# Design review: a helical minibinder against DNA polymerase III subunit chi

The starting design is an 80-residue minibinder that lays two helices against DNA polymerase III subunit chi from Chlamydiia. All structures and binding outcomes here are computer predictions, with nothing measured experimentally.

Target sequence, possibly a single domain of the protein: MQKPNIIFIPVFSNQQKLGSICHYIQHHFEVGDNVLVVAPNEQATRYIDELLWKFSPESFLPHIASNTPSSEKVVITSVAQNLNQALVLINLCAEVSPIAEHFNVVYELYDQTHPEKLAQSQRRQQIYTSKQFTIVHSAALK

Starting binder: SLEEDLEETFKNFQKKLQKFFDYHEEEAKEIIDNAGNVSEEEFEEKFSKLGGLFVKYFGKIVKYYLEDVEELIEDFIENN

Structure prediction before any mutation:
Amino acid sequence: MQKPNIIFIPVFSNQQKLGSICHYIQHHFEVGDNVLVVAPNEQATRYIDELLWKFSPESFLPHIASNTPSSEKVVITSVAQNLNQALVLINLCAEVSPIAEHFNVVYELYDQTHPEKLAQSQRRQQIYTSKQFTIVHSAALK
Amino acid sequence: SLEEDLEETFKNFQKKLQKFFDYHEEEAKEIIDNAGNVSEEEFEEKFSKLGGLFVKYFGKIVKYYLEDVEELIEDFIENN
């Protein structure tokens, strides 16, 4: 049984949070990986979808928001289902994803923008630890 | 200046369009190269999906370019 690497991304502001999300999606797209982004609801899905079209004025990052299977390399969804055969998960939900173990890499926000967000992040880390996942904290992005 | 800002915005739009066209060209080539390994129905489905995504992505790129242009013009008008 192979468990994913869990990468916690430290974020201290909303700007840093949004920049980190866009950075890791773009990075994995550029190296040829499929990426699944799971957001907590449809409003969050629409926000991320729009953000990715605006984040880099000169870059093209193809993606779709969908709750059904897709062949696109980057899918933003509000359902906990691997819709695009991705090996990279970006979890934007408060809770650990029920499908986390099916990925090679899971990105988690270590969200220090608000006490409640930090508590949620600590709970997710504790759950991953109890399930013996390998946890790494990345360097903070500017 | 407004002219300089509009020129930069258009240059960025051109770069994004070129990357978009390159992406769709690569996707179309992959479908064509694999045509002998799939059914006629599967080939038609993949090509139809590519066309749908072309229209959708092209529309998004143009939409956000026009919004950027509109914002620049509104800012200029407000400051004059």
């Amino acid at each position: 049984m192979q468990k994913p690497n869990i990468i916690f991304i430290p974020v201290f502001s909303n700007q840093q949070k949004l920049g980190s999300i866009c950075h890791y999606i773009q990075h994995h797209f550029e190296v040829g990986d499929n990426v699944l982004v799971v957001a907590p609801n449809e409003q969050a899905t629409r926000y991320i979808d729009e953000l990715l079209w605006k984040f880099s004025p000169e870059s093209f990052l193809p993606h779709i928001a969908s709750n059904t299977p897709s062949s696109e390399k980057v899918v933003i969804t509000s359902v906990a289902q691997n819709l695009n055969q991705a090996l990279v998960l970006i979890n934007l939900c408060a809770e650990v994803s029920p499908i986390a173990e099916h990925f090679n890499v899971v990105y988690e926000l270590y969200d220090q923008t608000h006490p409640e967000k930090l508590a949620q992040s600590q709970r997710r880390q504790q759950i991953y630890t109890s399930k013996q996942f390998t946890i790494v904290h990345s360097a903070a992005l500017k | 200046s407004l002219e300089e800002d509009l020129e930069e915005t258009f240059k960025n739009f051109q770069k994004k369009l070129q990357k978009f066209f390159d992406y769709h060209e690569e996707e179309a080539k992959e479908i064509i190269d694999n045509a002998g390994n799939v059914s006629e129905e599967e080939f038609e489905e993949k090509f139809s999906k590519l066309g749908g995504l072309f229209v959708k992505y092209f529309g998004k790129i143009v939409k956000y370019y026009l919004e950027d242009v509109e914002e620049l013009i509104e800012d200029f008008i407000e400051n004059n």

The binder's first helix follows a target loop. Its Asn12, Lys15, Lys16 and Lys19 gather around target Glu58, while its Phe20 and Tyr23 meet target Phe60, and its Glu27 pairs with target Lys73. From the second helix, Tyr57, Lys60 and Tyr64 line up along target Trp53, Ile61 touches target Phe60, and Leu53 reaches target Glu72. Each round modifies the best design so far, and replacements carry forward only when the result ranks better.

## Round 1: lysine 16 to glutamine, lysine 19 to leucine, tyrosine 64 to glycine

This combination scores far below the starting design. Originally, binder Lys16 and Lys19 hydrogen-bond to the target backbone at Trp53 and Glu58, respectively, and binder Tyr64 covers target Glu50, Trp53 and Lys54. The variant cannot be placed reliably, so its contacts are unknown. Glycine removes a large side chain and tends to weaken helices, but any of the replacements could contribute.

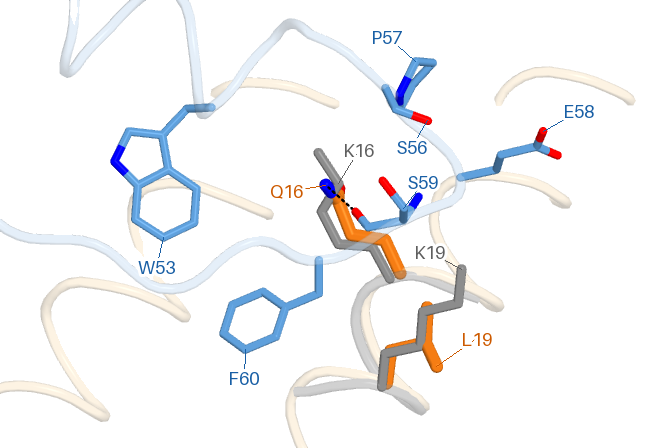
Binder lysine 16 to glutamine and lysine 19 to leucine, with old side chains gray, new ones orange, and target Trp53 and Ser56 through Phe60 blue. Each close-up shows one of several predicted models, with close polar atoms joined by dashes; the discussion ignores those that don't recur across predictions.

## Round 2: phenylalanine 20 to tyrosine, tyrosine 64 to phenylalanine

Predicted affinity decreases sharply. Binder position 20 gains a hydroxyl and still touches target Phe60, while position 64 loses one and still meets target Glu50, Trp53 and Lys54. These unchanged contacts do not explain the drop.

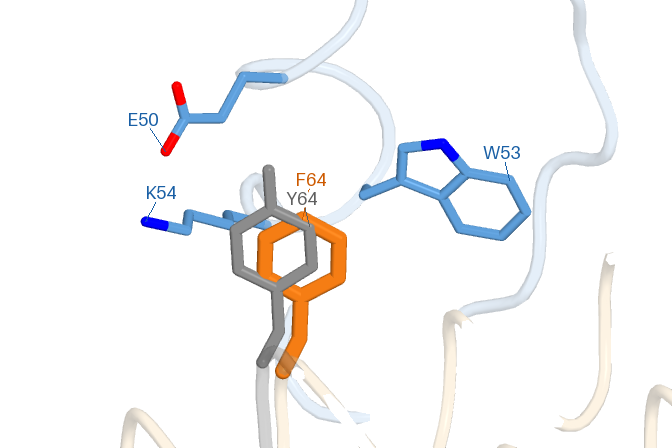
Binder tyrosine 64 to phenylalanine, beside target Glu50, Trp53 and Lys54.

## Round 3: asparagine 12 to histidine, phenylalanine 76 to tyrosine

The variant ranks about level with the start. Histidine keeps the asparagine's contacts with target Pro57 and Glu58 and adds a hydrogen bond to the latter. Binder position 76 stays outside the interface, and binder Lys49 gains a hydrogen bond to target Ser71. Such bonds may earn little because they replace bonds to water.

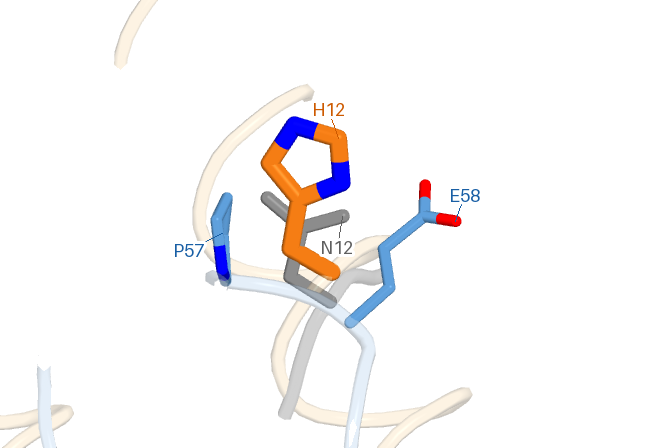
Binder asparagine 12 to histidine, with target Pro57 and Glu58.

## Round 4: tyrosine 23 to valine, glutamate 27 to alanine

These replacements are predicted to impair binding severely. Binder Tyr23 originally spans target Phe29, Phe60 and Pro62, and binder Glu27 forms a salt bridge with target Lys73. No dependable bound arrangement emerges afterward. Valine is probably too short for that hydrophobic patch, although the lost charge may also matter.

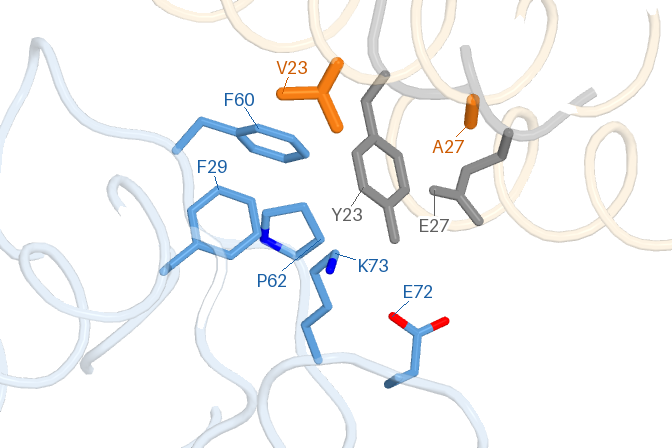
Binder tyrosine 23 to valine and glutamate 27 to alanine, near target Phe29, Phe60, Pro62 and Lys73.

## Round 5: tyrosine 57 to tryptophan, lysine 60 to glutamate

The predicted effect is positive, and both replacements carry forward. Binder Trp57 retains contact with target Trp53, Phe60, Pro62 and Glu72, giving up the tyrosine's contact with target Ile64 and its hydrogen bond to Glu72. Binder Glu60 rests against target Trp53 as the lysine does, and binder Ile61 now joins it. The larger ring may fill this hydrophobic surface better, but its effect cannot be separated from the charge reversal.

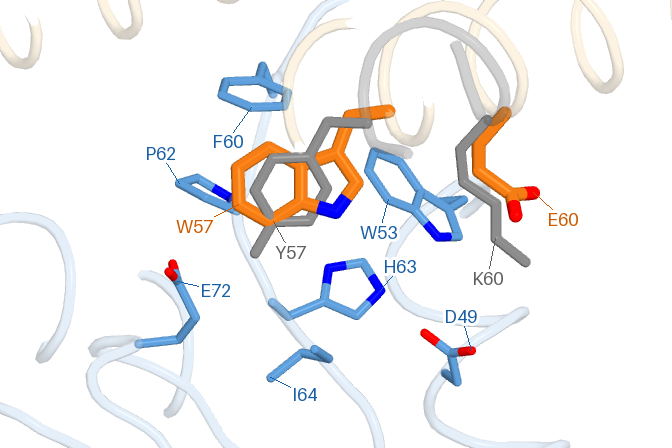
Binder tyrosine 57 to tryptophan and lysine 60 to glutamate, among target residues including Trp53, Phe60, Pro62 and Glu72.

## Round 6: lysine 16 to isoleucine, glutamate 60 to isoleucine

This pair ranks far worse than the best design so far. Binder Lys16 lies along target Pro57 through Phe60 and hydrogen-bonds to the backbone of target Trp53 and Ser56. Isoleucine touches only target Glu58, and its side chain cannot donate hydrogen bonds, a plausible source of the loss. Binder position 60 still meets target Trp53, though binder Ile61 no longer does.

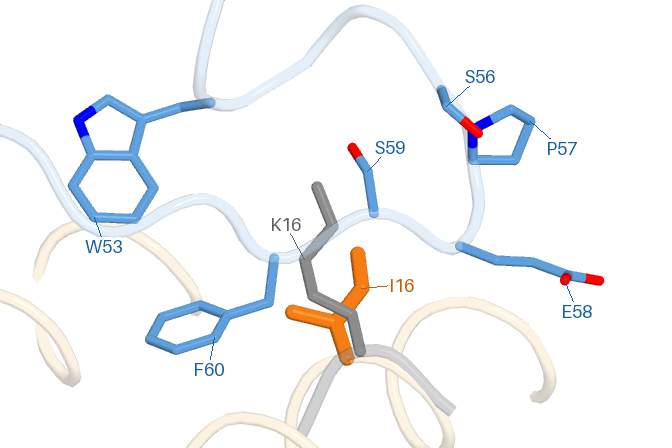
Binder lysine 16 to isoleucine, facing target Trp53 and Ser56 through Phe60.

## Round 7: lysine 19 to arginine, glutamate 60 to leucine

A large decrease in predicted affinity follows. Arginine preserves the hydrogen bond to the backbone of target Glu58 and adds one to target Ser59, while leucine stays against target Trp53. The contacts offer no clear cause. As in round 6, binder Glu60 becomes hydrophobic, which hints that its charge is useful.

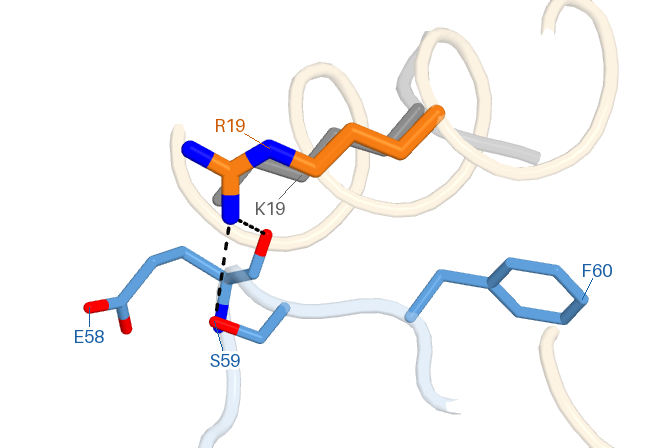
Binder lysine 19 to arginine, alongside target Glu58, Ser59 and Phe60.

## Round 8: histidine 24 to methionine, glutamate 45 to glutamine

Together these are predicted to improve binding, and both are kept. Neither binder position contacts the target consistently, before or after. The benefit could be indirect, perhaps through how the helices fit together, but the interface does not reveal it.

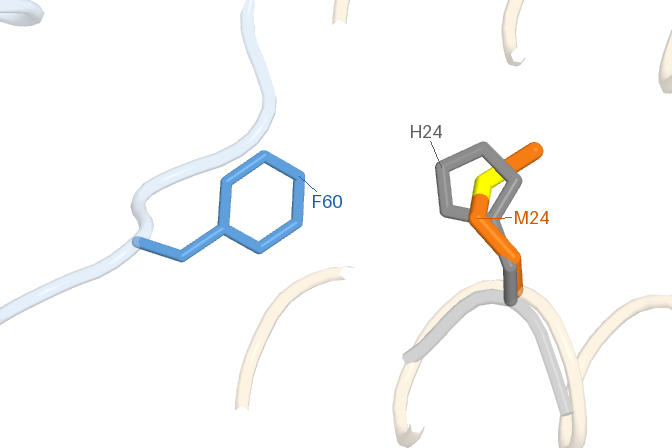
Binder histidine 24 to methionine, shown with target Phe60.

## Round 9: lysine 16 to methionine, leucine 53 to methionine

The result scores far below the best design so far. Binder Met16 lies against target Trp53, Glu58, Ser59 and Phe60 but lacks the lysine's hydrogen bonds to the backbone. Binder Lys15 and Lys19 also lose their polar links to target Glu58, and binder position 53 loses a marginal contact with target Glu72. A long side chain without the charged tip appears insufficient at position 16.

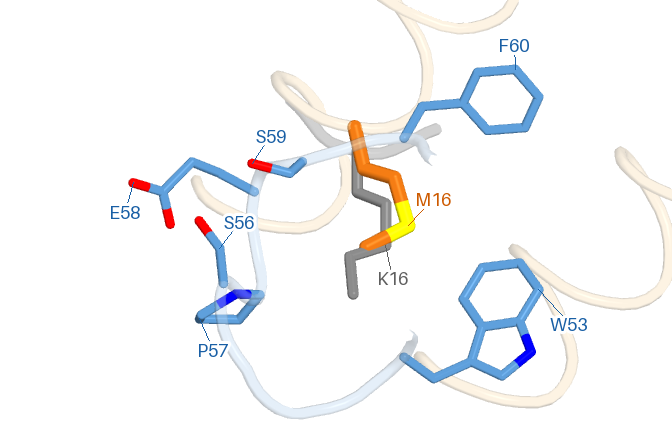
Binder lysine 16 to methionine, with target Trp53 and Ser56 through Phe60.

## Round 10: asparagine 12 to aspartate, tyrosine 23 to threonine

Here the predicted effect is strongly negative. The binder's placement becomes uncertain, so only the old contacts offer clues. Threonine probably cannot cover target Phe29, Phe60 and Pro62 as the tyrosine does, and aspartate would bring negative charge next to target Glu58.

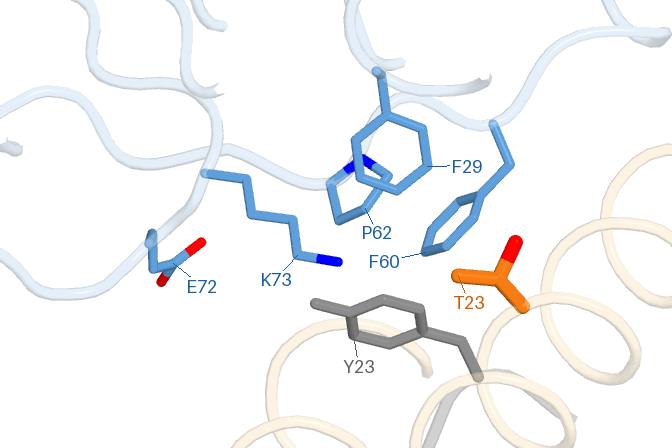
Binder tyrosine 23 to threonine, near target Phe29, Phe60, Pro62, Glu72 and Lys73.

## Round 11: glutamate 8 to lysine, glutamine 14 to methionine

Predicted binding is essentially unchanged, and neither replacement is kept. Both first-helix positions remain outside the interface. Binder Lys49 gains a hydrogen bond to target Ser71, again without evident benefit.

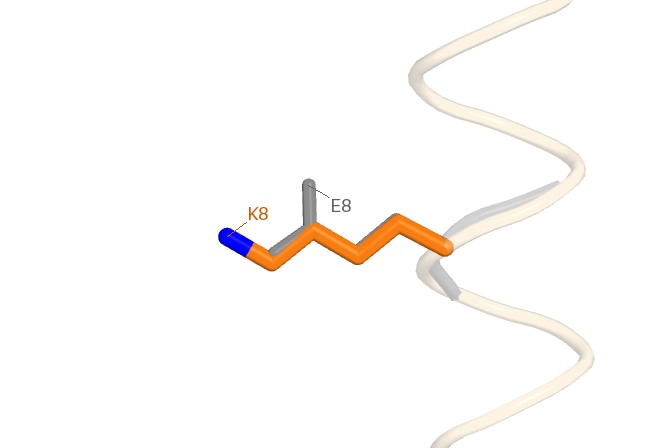
Binder glutamate 8 to lysine, with no target residue near enough to draw.

## Round 12: lysine 19 to methionine, tyrosine 64 to isoleucine

This variant scores about level with the best design so far, which stays in place. Methionine trades the hydrogen bond to the backbone of target Glu58 for contact with target Ser59 and Phe60. Isoleucine no longer reaches target Glu50 but still meets target Trp53 and Lys54. Nonpolar contact seems adequate at these binder positions, at least in combination.

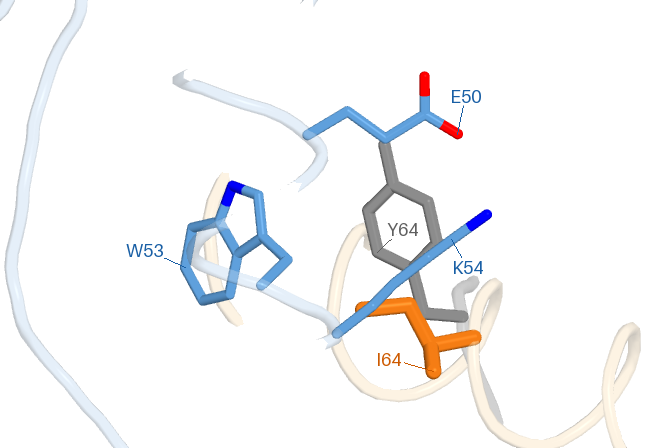
Binder tyrosine 64 to isoleucine, opposite target Glu50, Trp53 and Lys54.

## Round 13: lysine 15 to threonine, lysine 49 to glutamate

The ranking hardly moves, and the pair is set aside. Threonine still touches target Glu58 but cannot form the lysine's salt bridge, and binder position 49 loses a glancing contact with target Ser71. That salt bridge therefore looks dispensable here.

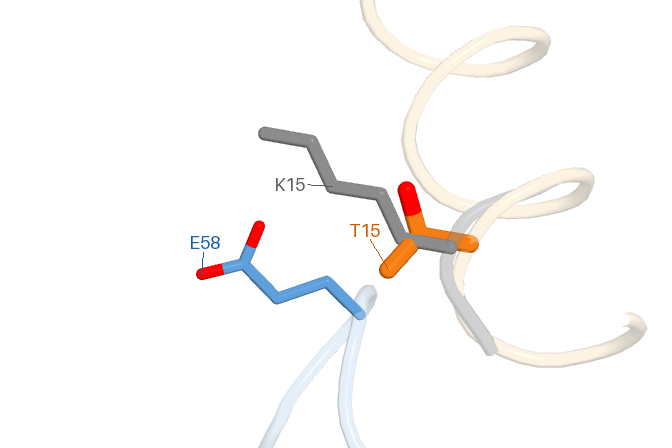
Binder lysine 15 to threonine, next to target Glu58.

## Round 14: lysine 15 to glutamine, phenylalanine 20 to tyrosine

The pair is predicted to impair binding greatly. Glutamine only grazes target Glu58. Binder Tyr20 keeps target Phe60, adds Trp53 and Pro62, and hydrogen-bonds to the backbone of target Leu61. Meanwhile, binder Lys16 lets go of target Ser56 and Pro57 and bonds to Ser59. Since round 13 tolerates losing the salt bridge, suspicion falls on Tyr20, also present in round 2.

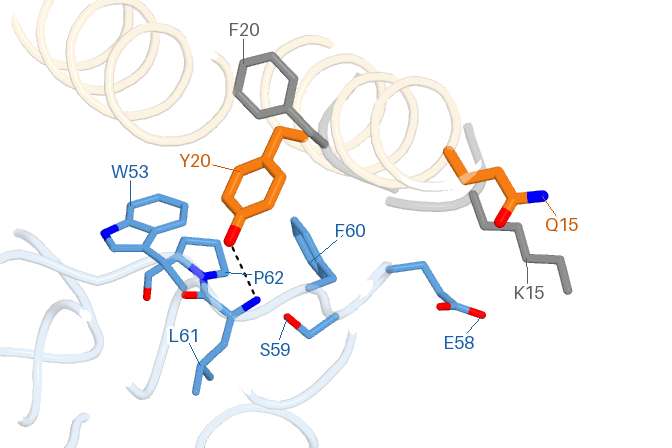
Binder lysine 15 to glutamine and phenylalanine 20 to tyrosine, with target Trp53 and Glu58 through Pro62.

## Round 15: lysine 16 to serine, tyrosine 23 to tryptophan

Predicted affinity decreases steeply, and the modelled complex is too uncertain to interpret. Serine probably cannot reach the backbone of target Trp53 and Ser56 as lysine does. Tryptophan may also fit poorly in the tyrosine's place against target Phe29, Phe60 and Pro62.

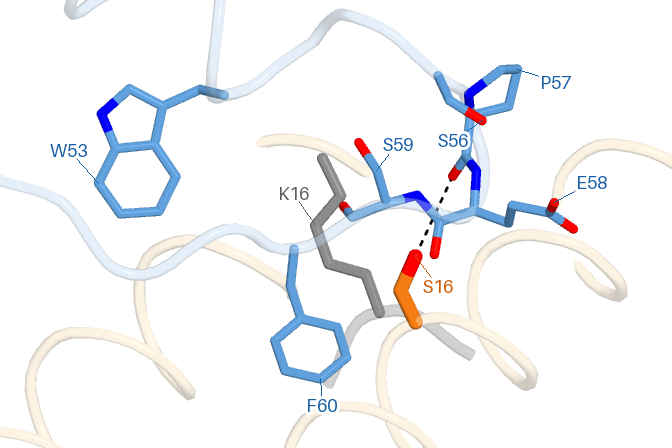
Binder lysine 16 to serine, shown with target Trp53 and Ser56 through Phe60.

## Round 16: glutamate 30 to lysine, asparagine 37 to lysine, lysine 49 to tyrosine

This design ranks better, and all three replacements carry forward. Where binder Lys49 only brushes target Ser71, tyrosine hydrogen-bonds to target Glu72. Binder position 37 remains off the interface, and the new Lys30 sits near target Lys73, a potentially repulsive pairing. The tyrosine's bond is the most visible explanation, though it is not tested alone.

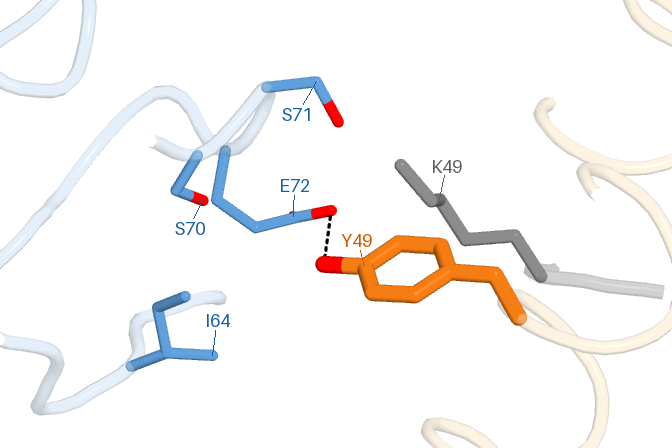
Binder lysine 49 to tyrosine, beside target Ile64, Ser70, Ser71 and Glu72.

## Round 17: phenylalanine 20 to tyrosine, tyrosine 49 to tryptophan

The variant falls far below the best design so far. Tryptophan touches and hydrogen-bonds to target Ser71, giving up the bond to Glu72. Binder Tyr20 still meets target Phe60, but binder Tyr23 loses target Pro62 while gaining Phe29, and binder Ile61 loses target Trp53. Every variant containing Tyr20 fares badly, suggesting that a hydroxyl suits this hydrophobic site poorly, although another replacement always accompanies it.

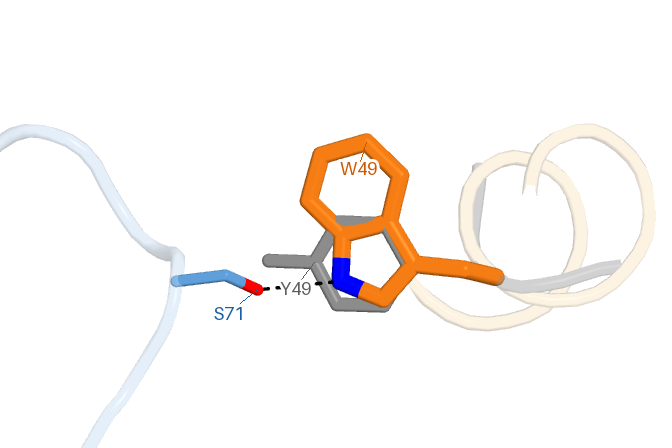
Binder tyrosine 49 to tryptophan near target Ser71, with the old binder superimposed on the new pose.

## Round 18: lysine 15 to glutamate, glutamate 60 to glutamine, tyrosine 64 to arginine

The predicted effect is large and negative. Binder Glu15 turns a salt bridge with target Glu58 into a meeting of negative charges. Binder Arg64 pairs with target Glu50 but approaches the target's positive Lys54. It and binder Gln60 both stay against target Trp53. Binder Lys16 also exchanges its backbone bonds at target Trp53 and Ser56 for one at Ser59. Repulsion and this rearrangement could both contribute.

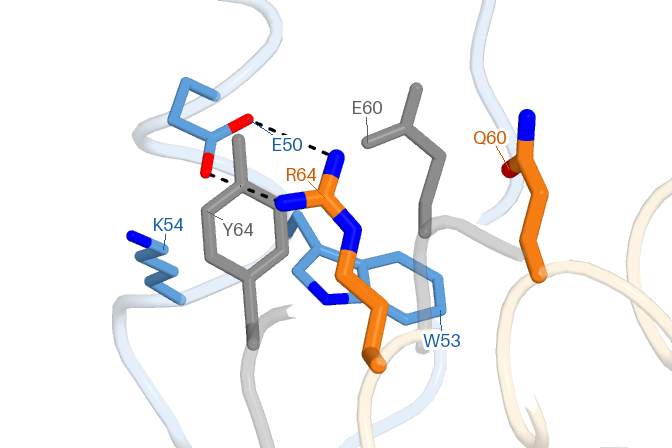
Binder tyrosine 64 to arginine and glutamate 60 to glutamine, with target Glu50, Trp53 and Lys54.

## The final design and what the target wants

The best design overall comes from round 16. It ranks far better than the start, has a confidently predicted interface, and carries the new residues Met24, Lys30, Lys37, Gln45, Tyr49, Trp57 and Glu60.

Final binder: SLEEDLEETFKNFQKKLQKFFDYMEEEAKKIIDNAGKVSEEEFEQKFSYLGGLFVKWFGEIVKYYLEDVEELIEDFIENN

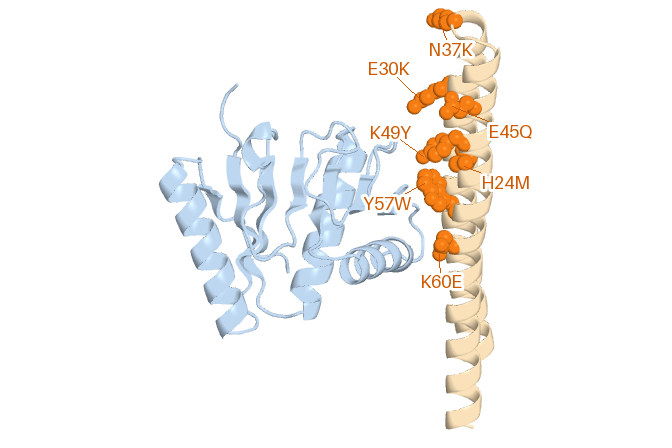
The whole final complex, with the target pale blue, the binder pale orange, and side chains that differ from the start as orange spheres.

The predictions favor a largely aromatic binder face over target Trp53, Phe60 and Pro62, supplied by binder Phe20, Tyr23, Trp57 and Ile61. Beside it, they favor lysine at binder position 16, long enough to lie along the target loop and donate hydrogen bonds to the backbone of target Trp53 and Ser56. Binder Glu60 against target Trp53 and binder Tyr49 bonded to target Glu72 belong to favored combinations, as do Met24 and Gln45 off the interface, though none is assessed alone.

There appears to be more freedom at binder positions 15, 19 and 64, where threonine, methionine and isoleucine, respectively, occur in variants with little predicted change. Position 64 seems to need a side chain that can cover target Trp53 and Lys54.

Although every inference rests on combined replacements, the predictions argue against replacing binder Lys16 or Tyr23, adding a hydroxyl to Phe20, or making position 60 hydrophobic. They also disfavor negative charge beside target Glu58 and positive charge beside target Lys54. Extra hydrogen bonds alone are a poor guide to predicted affinity, so the aromatic face and the geometry of binder Lys16 deserve priority.